# Editing a nanobody against an Oscillospiraceae nucleotidyltransferase domain protein

The target is a nucleotidyltransferase domain-containing protein from Oscillospiraceae, and the sequence used may be one domain of it.

Target sequence: MANMNQARLEELTGIISRTVTAEQVYLFGSYAYGTPNEDSDLDLYVVIPDGSIPPAEAVKRIRRALCPVQDMPMDVVACRASTFRQRQQGPSLERTIARKGVLLYGQPEPEQRMA

The binder is a nanobody (VHH) of 126 residues, numbered sequentially along the chain rather than by an antibody scheme.

Starting design: QVQLVESGGGLVQAGDSLRLSCAASGRIFILYAMAWFRQAPGKEREFVAAIRLSDGSTYYADSVRGRFTISKDNAKNTVNLRMNSLKSEDTAIYYCAARTAYYYRGYFSPDLRYYWGQGTQVTVSS

A model of the two together, with the target as the first chain:
């Protein structure tokens, strides 16, 4: 198992928030709401402001910044804030993240308070 | 995902001390901070004290600063609130809370998203 603890998760989140302007960072997938095993990715979703760098560029920069400290499989996804909110209108990864994900950085979406 | 269980509440006299404990279980690695809130009858829930889990930094409401001490025990995944010099105004249900997100160092509004315990009653008689 990867050495996941409070300090490690805070370190990774800090690297992300210093690398790109992010409105929110979420943990999703098995570490957030499933049963992780040795082969499980640490799944991170980054919500960036509308009008900022393209999501693909954000992912590229984040992966570079994480590479020196990465000690387990990691999946990084990025999306614009307006797209993140729009996708929540129906079944989607983003709706699952908003409902069941773990907010690591930023303020929750208004609907997240209905848990 | 995360469960919080408080203990240590009770009836004491003004001037006495009391220690509350909160045990966290489940996905505790996702937690950024743990805190105590309290709610007296007819009042809104208010912040009491908090501790950042990574480095042990502590935060206190002005009404309890100097009288209450929050601390953590990493081996037991517990957070304790030692309450000295208790006053009748401290009578309340005390709630343990835990938060995953950081964006504000030292900010602990009850309106933020927390995992909550069930609460433990503290009653201070004169």
């Amino acid at each position: 198992m990867a050495n996941m603890n409070q300090a490690r998760l805070e370190e990774l989140t800090g690297i992300i928030s210093r690398t790109v302007t992010a409105e929110q960072v979420y943990l999703f997938g098995s570490y957030a709401y499933g049963t992780p095993n040795e082969d499980s990715d640490l799944d991170l979703y980054v919500v960036i402001p509308d009008g900022s760098i393209p999501p693909a560029e954000a992912v590229k920069r984040i992966r570079r910044a994480l590479c020196p400290v990465q000690d387990m499989p990691m999946d990084v996804v990025a999306c614009r804030a307006s797209t993140f909110r729009q996708r929540q209108q129906g079944p989607s990864l983003e709706r699952t993240i908003a409902r069941k994900g773990v907010l690591l950085y930023g303020q929750p979406e208004p609907e997240q308070r209905m848990a | 995902q995360v469960q919080l269980v408080e203990s240590g509440g009770g009836l004491v006299q003004a001037g006495d001390s009391l220690r509350l404990s909160c045990a966290a279980s489940g996905r505790i690695f996702i937690l950024y901070a743990m805190a105590w809130f309290r709610q007296a009858p007819g009042k809104e829930r208010e912040f009491v004290a908090a501790i950042r889990l990574s480095d042990g930094s502590t935060y206190y409401a002005d009404s309890v600063r100097g009288r209450f001490t929050i601390s953590k025990d990493n081996a037991k995944n517990t957070v304790n609130l030692r309450m000295n010099s208790l006053k009748s105004e401290d009578t309340a249900i005390y709630y343990c809370a835990a938060r995953t997100a950081y964006y504000y160092r030292g900010y602990f509004s009850p309106d933020l998203r927390y995992y909550w315990g069930q609460g433990t009653q503290v009653t201070v008689s004169s």

The site spans the target's N-terminal residues and first helix (M4 to E10), a short helix and loop (S30 to P36), and a strand (V102 to Y105) with the loop that follows it. At the start, the binder's CDR1 lies against both helices, CDR2 reaches target E10, and CDR3 runs along the strand.

All structures and binding outcomes here come from computer prediction, and none is measured. Each round edits the working design, the best so far, and is compared with it.

## CDR3 at the strand and CDR1 at the helices

Round 1 makes the CDR3 edit Y102S, and the design ranks higher. The tyrosine rested against target Y105 and shared a backbone hydrogen bond with target L104. Serine keeps that bond and also offers its hydroxyl to the L104 backbone, while binder A101 now touches target Y105 and binder R113 touches target P108. A small polar side chain may let the loop settle closer. Y102S enters the working design.

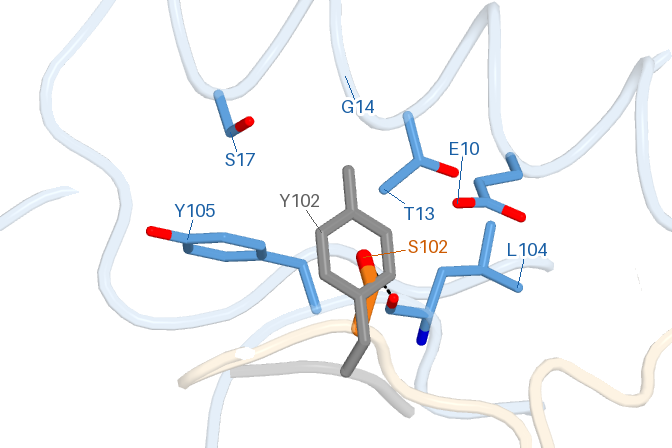
Y102S near target L104 and Y105, with the old side chain gray, the new one orange and target residues blue. In every panel, a dashed line is a polar contact in that particular model; the text follows the consensus of the predictions, so the two can differ.

Round 2 tries F29I in CDR1. The modelled interaction gets much weaker. Phenylalanine nestles among target M4, N5, L9 and Y31, with a backbone hydrogen bond to Q6. Isoleucine holds only M4 and N5, and binder S102 loses its side-chain bond. The shorter, branched residue probably cannot fill this largely hydrophobic patch, and F29 stays.

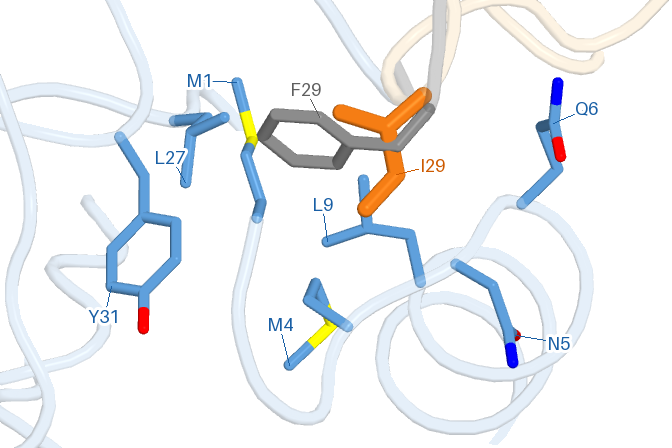
F29I among target M4, N5, Q6, L9 and Y31.

Round 3 pairs L31G in CDR1 with R105D in CDR3, and the result ranks far lower. Binder L31 only grazed target Q6 and binder R105 had no lasting contact, yet the variant cannot be placed reliably on the target. The contacts do not explain this, although glycine could loosen CDR1. Neither edit is kept.

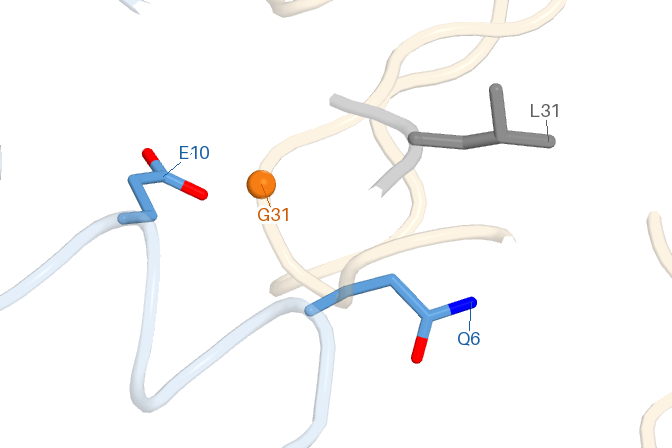
L31G near target Q6 and E10, with the variant overlaid on the earlier pose.

In round 4 the edit is F29A, which greatly weakens the modelled interaction. No dependable pose emerges. A methyl group would leave empty most of the space the ring fills between target M4, L9 and Y31, so hydrophobic character without sufficient bulk seems inadequate. F29 is retained.

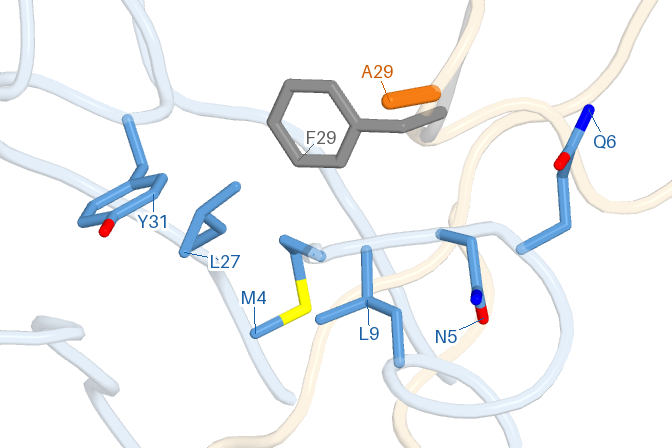
F29A beside target M4, L9 and Y31, overlaid on the earlier pose.

## CDR3 along target V102 to Q107

Round 5 combines S102E and Y103I, and the design ranks much lower. Binder S102 was hydrogen bonded to the backbone of target L104, and binder Y103 lay across target Y105, G106 and Q107. The variant's placement is uncertain. A charge beside the strand or the loss of a flat ring could be responsible, and both edits are dropped.

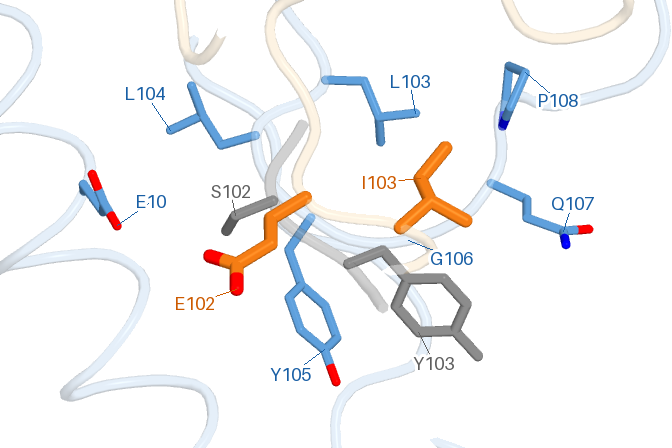
S102E and Y103I beside target L103 to P108.

With T100N and S102I in round 6, the modelled interaction becomes far weaker. Binder T100 leaned on target V102 and hydrogen bonded to the backbone of target L103, but no convincing pose remains. Asparagine lacks threonine's methyl group, and isoleucine replaces serine's hydroxyl with branched bulk. Either might disturb the fit along the strand, so the working design is unchanged.

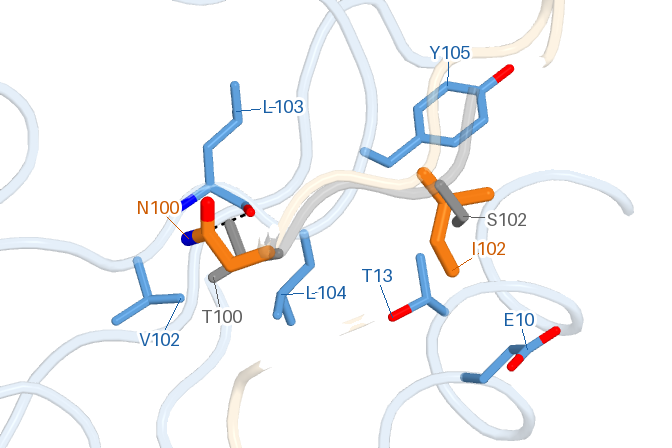
T100N and S102I beside target V102 to Y105.

## CDR1 side chains and the middle of CDR3

Round 7 makes the CDR1 edits R27S and Y32W. This design ranks far lower. Binder R27 hydrogen bonded to the backbone of target S30, Y31, A32 and G34 and lay against A32 and Y33, whereas serine makes no consistent contact. Tryptophan keeps the tyrosine's contact with target E10 and adds a hydrogen bond to it. Losing arginine's long reach is the likelier cause, though the edits are not separated. Both are discarded.

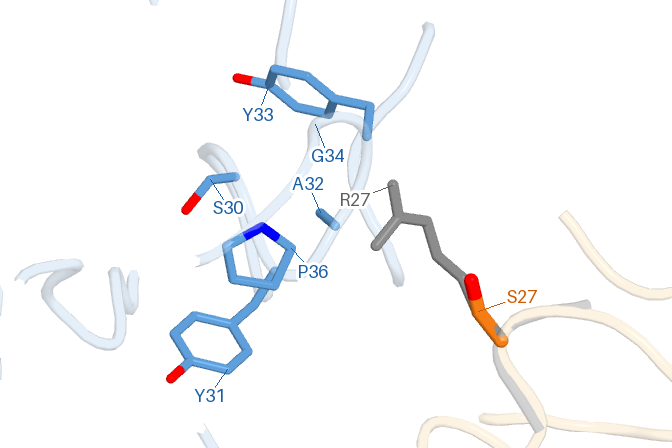
R27S beside target S30 to G34 and P36.

Round 8 brings Y32F in CDR1 and A101Y in CDR3, and the modelled interaction gets stronger. Binder F32 rests on target E10 as the tyrosine did. Binder A101 touched target L103, L104 and Y105, while the new ring covers L103, L104 and P108. Position 101's backbone bond to target L103 disappears, as does the side-chain bond of binder S102, but binder R113 gains a bond to the target E109 backbone. Added hydrophobic cover may outweigh those losses, although this round cannot divide the credit. Both edits are carried forward.

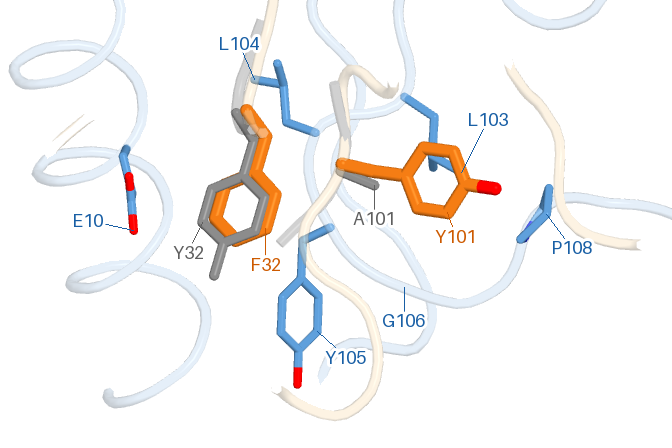
Y32F and A101Y with target E10, L103, L104 and P108.

Round 9 introduces Y104K and R105D in CDR3. The design ranks higher. Neither position holds a persistent target contact before or after, but neighbouring binder Y103 gains a hydrogen bond to target Q107. The benefit is presumably indirect, perhaps through loop shape or charge distribution. Both edits join the working design. Since R105D is acceptable here, L31G becomes the likelier source of the drop in round 3.

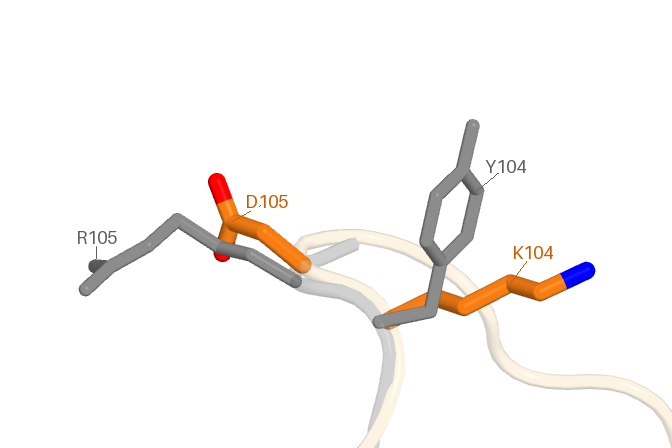
Y104K and R105D, with no target residue close enough to be drawn.

## Binder positions 101, 102, 31 and 32

Round 10 tests S102H, and the ranking is about level. Histidine preserves the backbone hydrogen bonds that serine now makes with target L104 and G106, and adds contact with target Y105. Binder Q1 also bonds to the target A32 backbone. These additions bring no clear gain, but they suggest that position 102 need not be small. S102 stays.

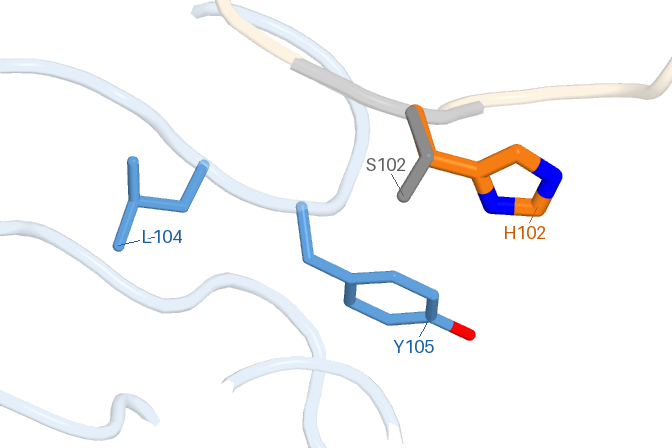
S102H beside target L104 and Y105.

In round 11, Y101R makes the modelled interaction much weaker. The tyrosine covered target L103, L104 and P108, and with arginine the complex has no reliable pose. A flexible, charged side chain is probably a poor match for this nonpolar surface. Y101 remains.

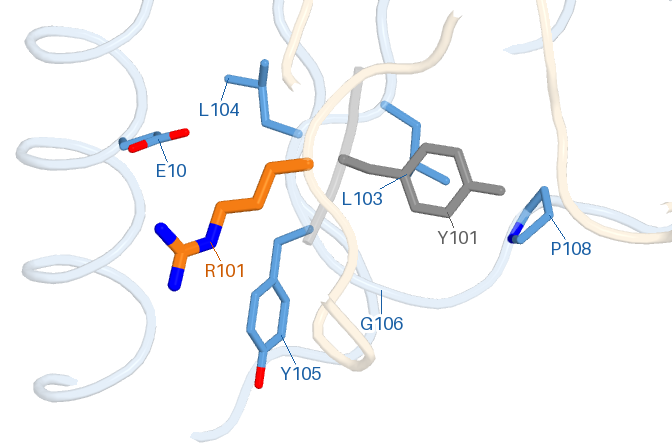
Y101R near target L103, L104 and P108.

The edit in round 12 is F32L, and it ranks far lower. Phenylalanine's only target partner was E10, yet the leucine variant finds no trustworthy placement. That contact hardly accounts for so large a drop. A flat ring may also support the binder's own loops, and F32 is kept.

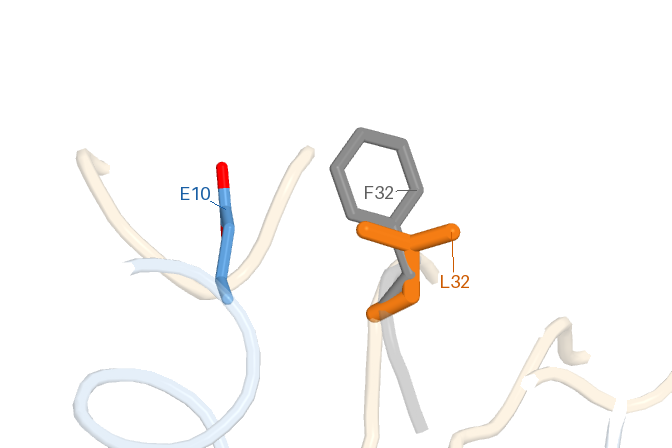
F32L near target E10, overlaid on the earlier pose.

Round 13 joins L31S with S102V, and the modelled interaction weakens sharply. Binder L31 brushed target Q6 and binder S102 paired with the backbone of target L104 and G106, but the variant's pose is unresolved. Valine's branching could crowd the strand, or CDR1 could need leucine for its shape. The two explanations cannot be told apart, and neither edit is adopted.

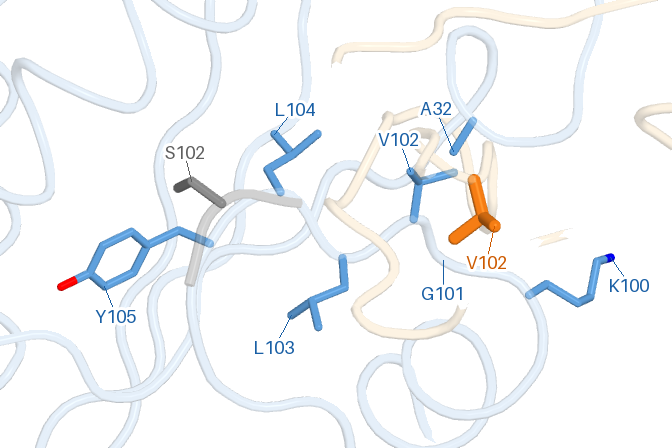
S102V beside target V102 to Y105, overlaid on the earlier pose.

Round 14 restores two starting residues through Y101A and S102Y. The design ranks much lower. Alanine regains the backbone bond with target L103 and touches L103 and L104, but loses P108. Binder Y102 keeps the backbone pairing and meets target Y105, while binder Q1 bonds to the backbone of target A32 and K100. Extra hydrogen bonds evidently do not ensure a higher rank. In line with rounds 1 and 8, the tyrosine seems better placed at 101 than at 102, and it stays there.

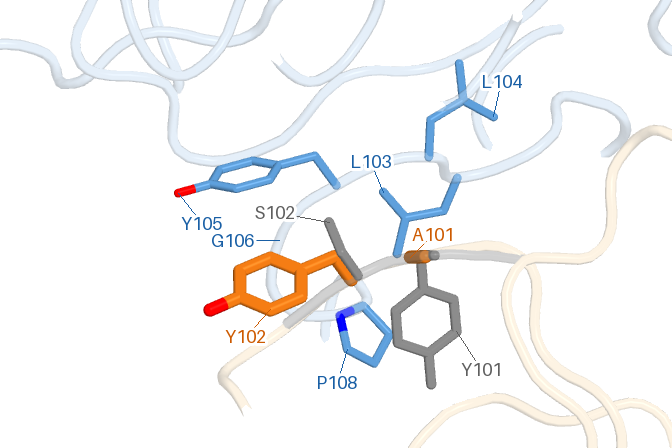
Y101A and S102Y beside target L103 to G106 and P108.

Round 15 makes the edit F32Y, leaving the modelled interaction essentially unchanged. Either ring rests on target E10, though binder Y103 loses its hydrogen bond to target Q107. The hydroxyl appears to matter little, which points to A101Y as the main source of the gain in round 8. F32 is retained.

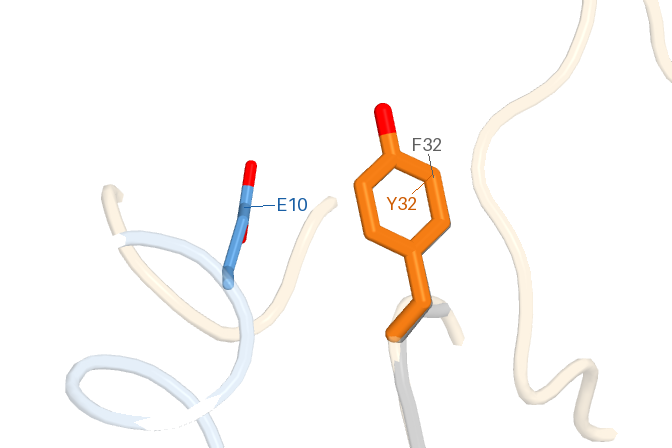
F32Y beside target E10.

## The whole interface

The best design is the one from round 9, carrying Y32F, A101Y, Y102S, Y104K and R105D. It ranks far higher than the start, and its interface is predicted with confidence.

Final design: QVQLVESGGGLVQAGDSLRLSCAASGRIFILFAMAWFRQAPGKEREFVAAIRLSDGSTYYADSVRGRFTISKDNAKNTVNLRMNSLKSEDTAIYYCAARTYSYKDGYFSPDLRYYWGQGTQVTVSS

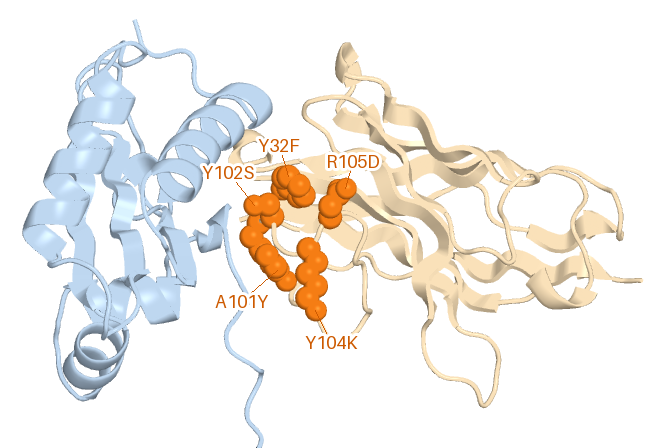
The final complex, with the target pale blue, the binder pale orange and side chains that differ from the start as orange spheres.

## What the target wants from a binder

In CDR1, the predictions favor a large aromatic at 29 to fill the patch formed by target M4, L9 and Y31, and phenylalanine or tyrosine at 32 against target E10. Arginine at 27, reaching the backbone of target S30 to G34, and leucine at 31 look worth keeping, though both were changed only in pairs. In CDR2, R52 forms a salt bridge with target E10 and S54 a hydrogen bond, but neither was varied.

In CDR3, the predictions favor tyrosine at 101 over target L103, L104 and P108, and serine or histidine at 102, where the backbone pairs with the target. Binder T100 and Y103 flank these, meeting target V102 and Q107 respectively. Binder K104 and D105 are favored together despite making no steady contact.

The clearest things to avoid, by prediction, are smaller aliphatic residues at 29, leucine at 32 and arginine at 101. Glutamate, isoleucine and valine at 102 are also suspect, although each ranked lower only alongside another edit.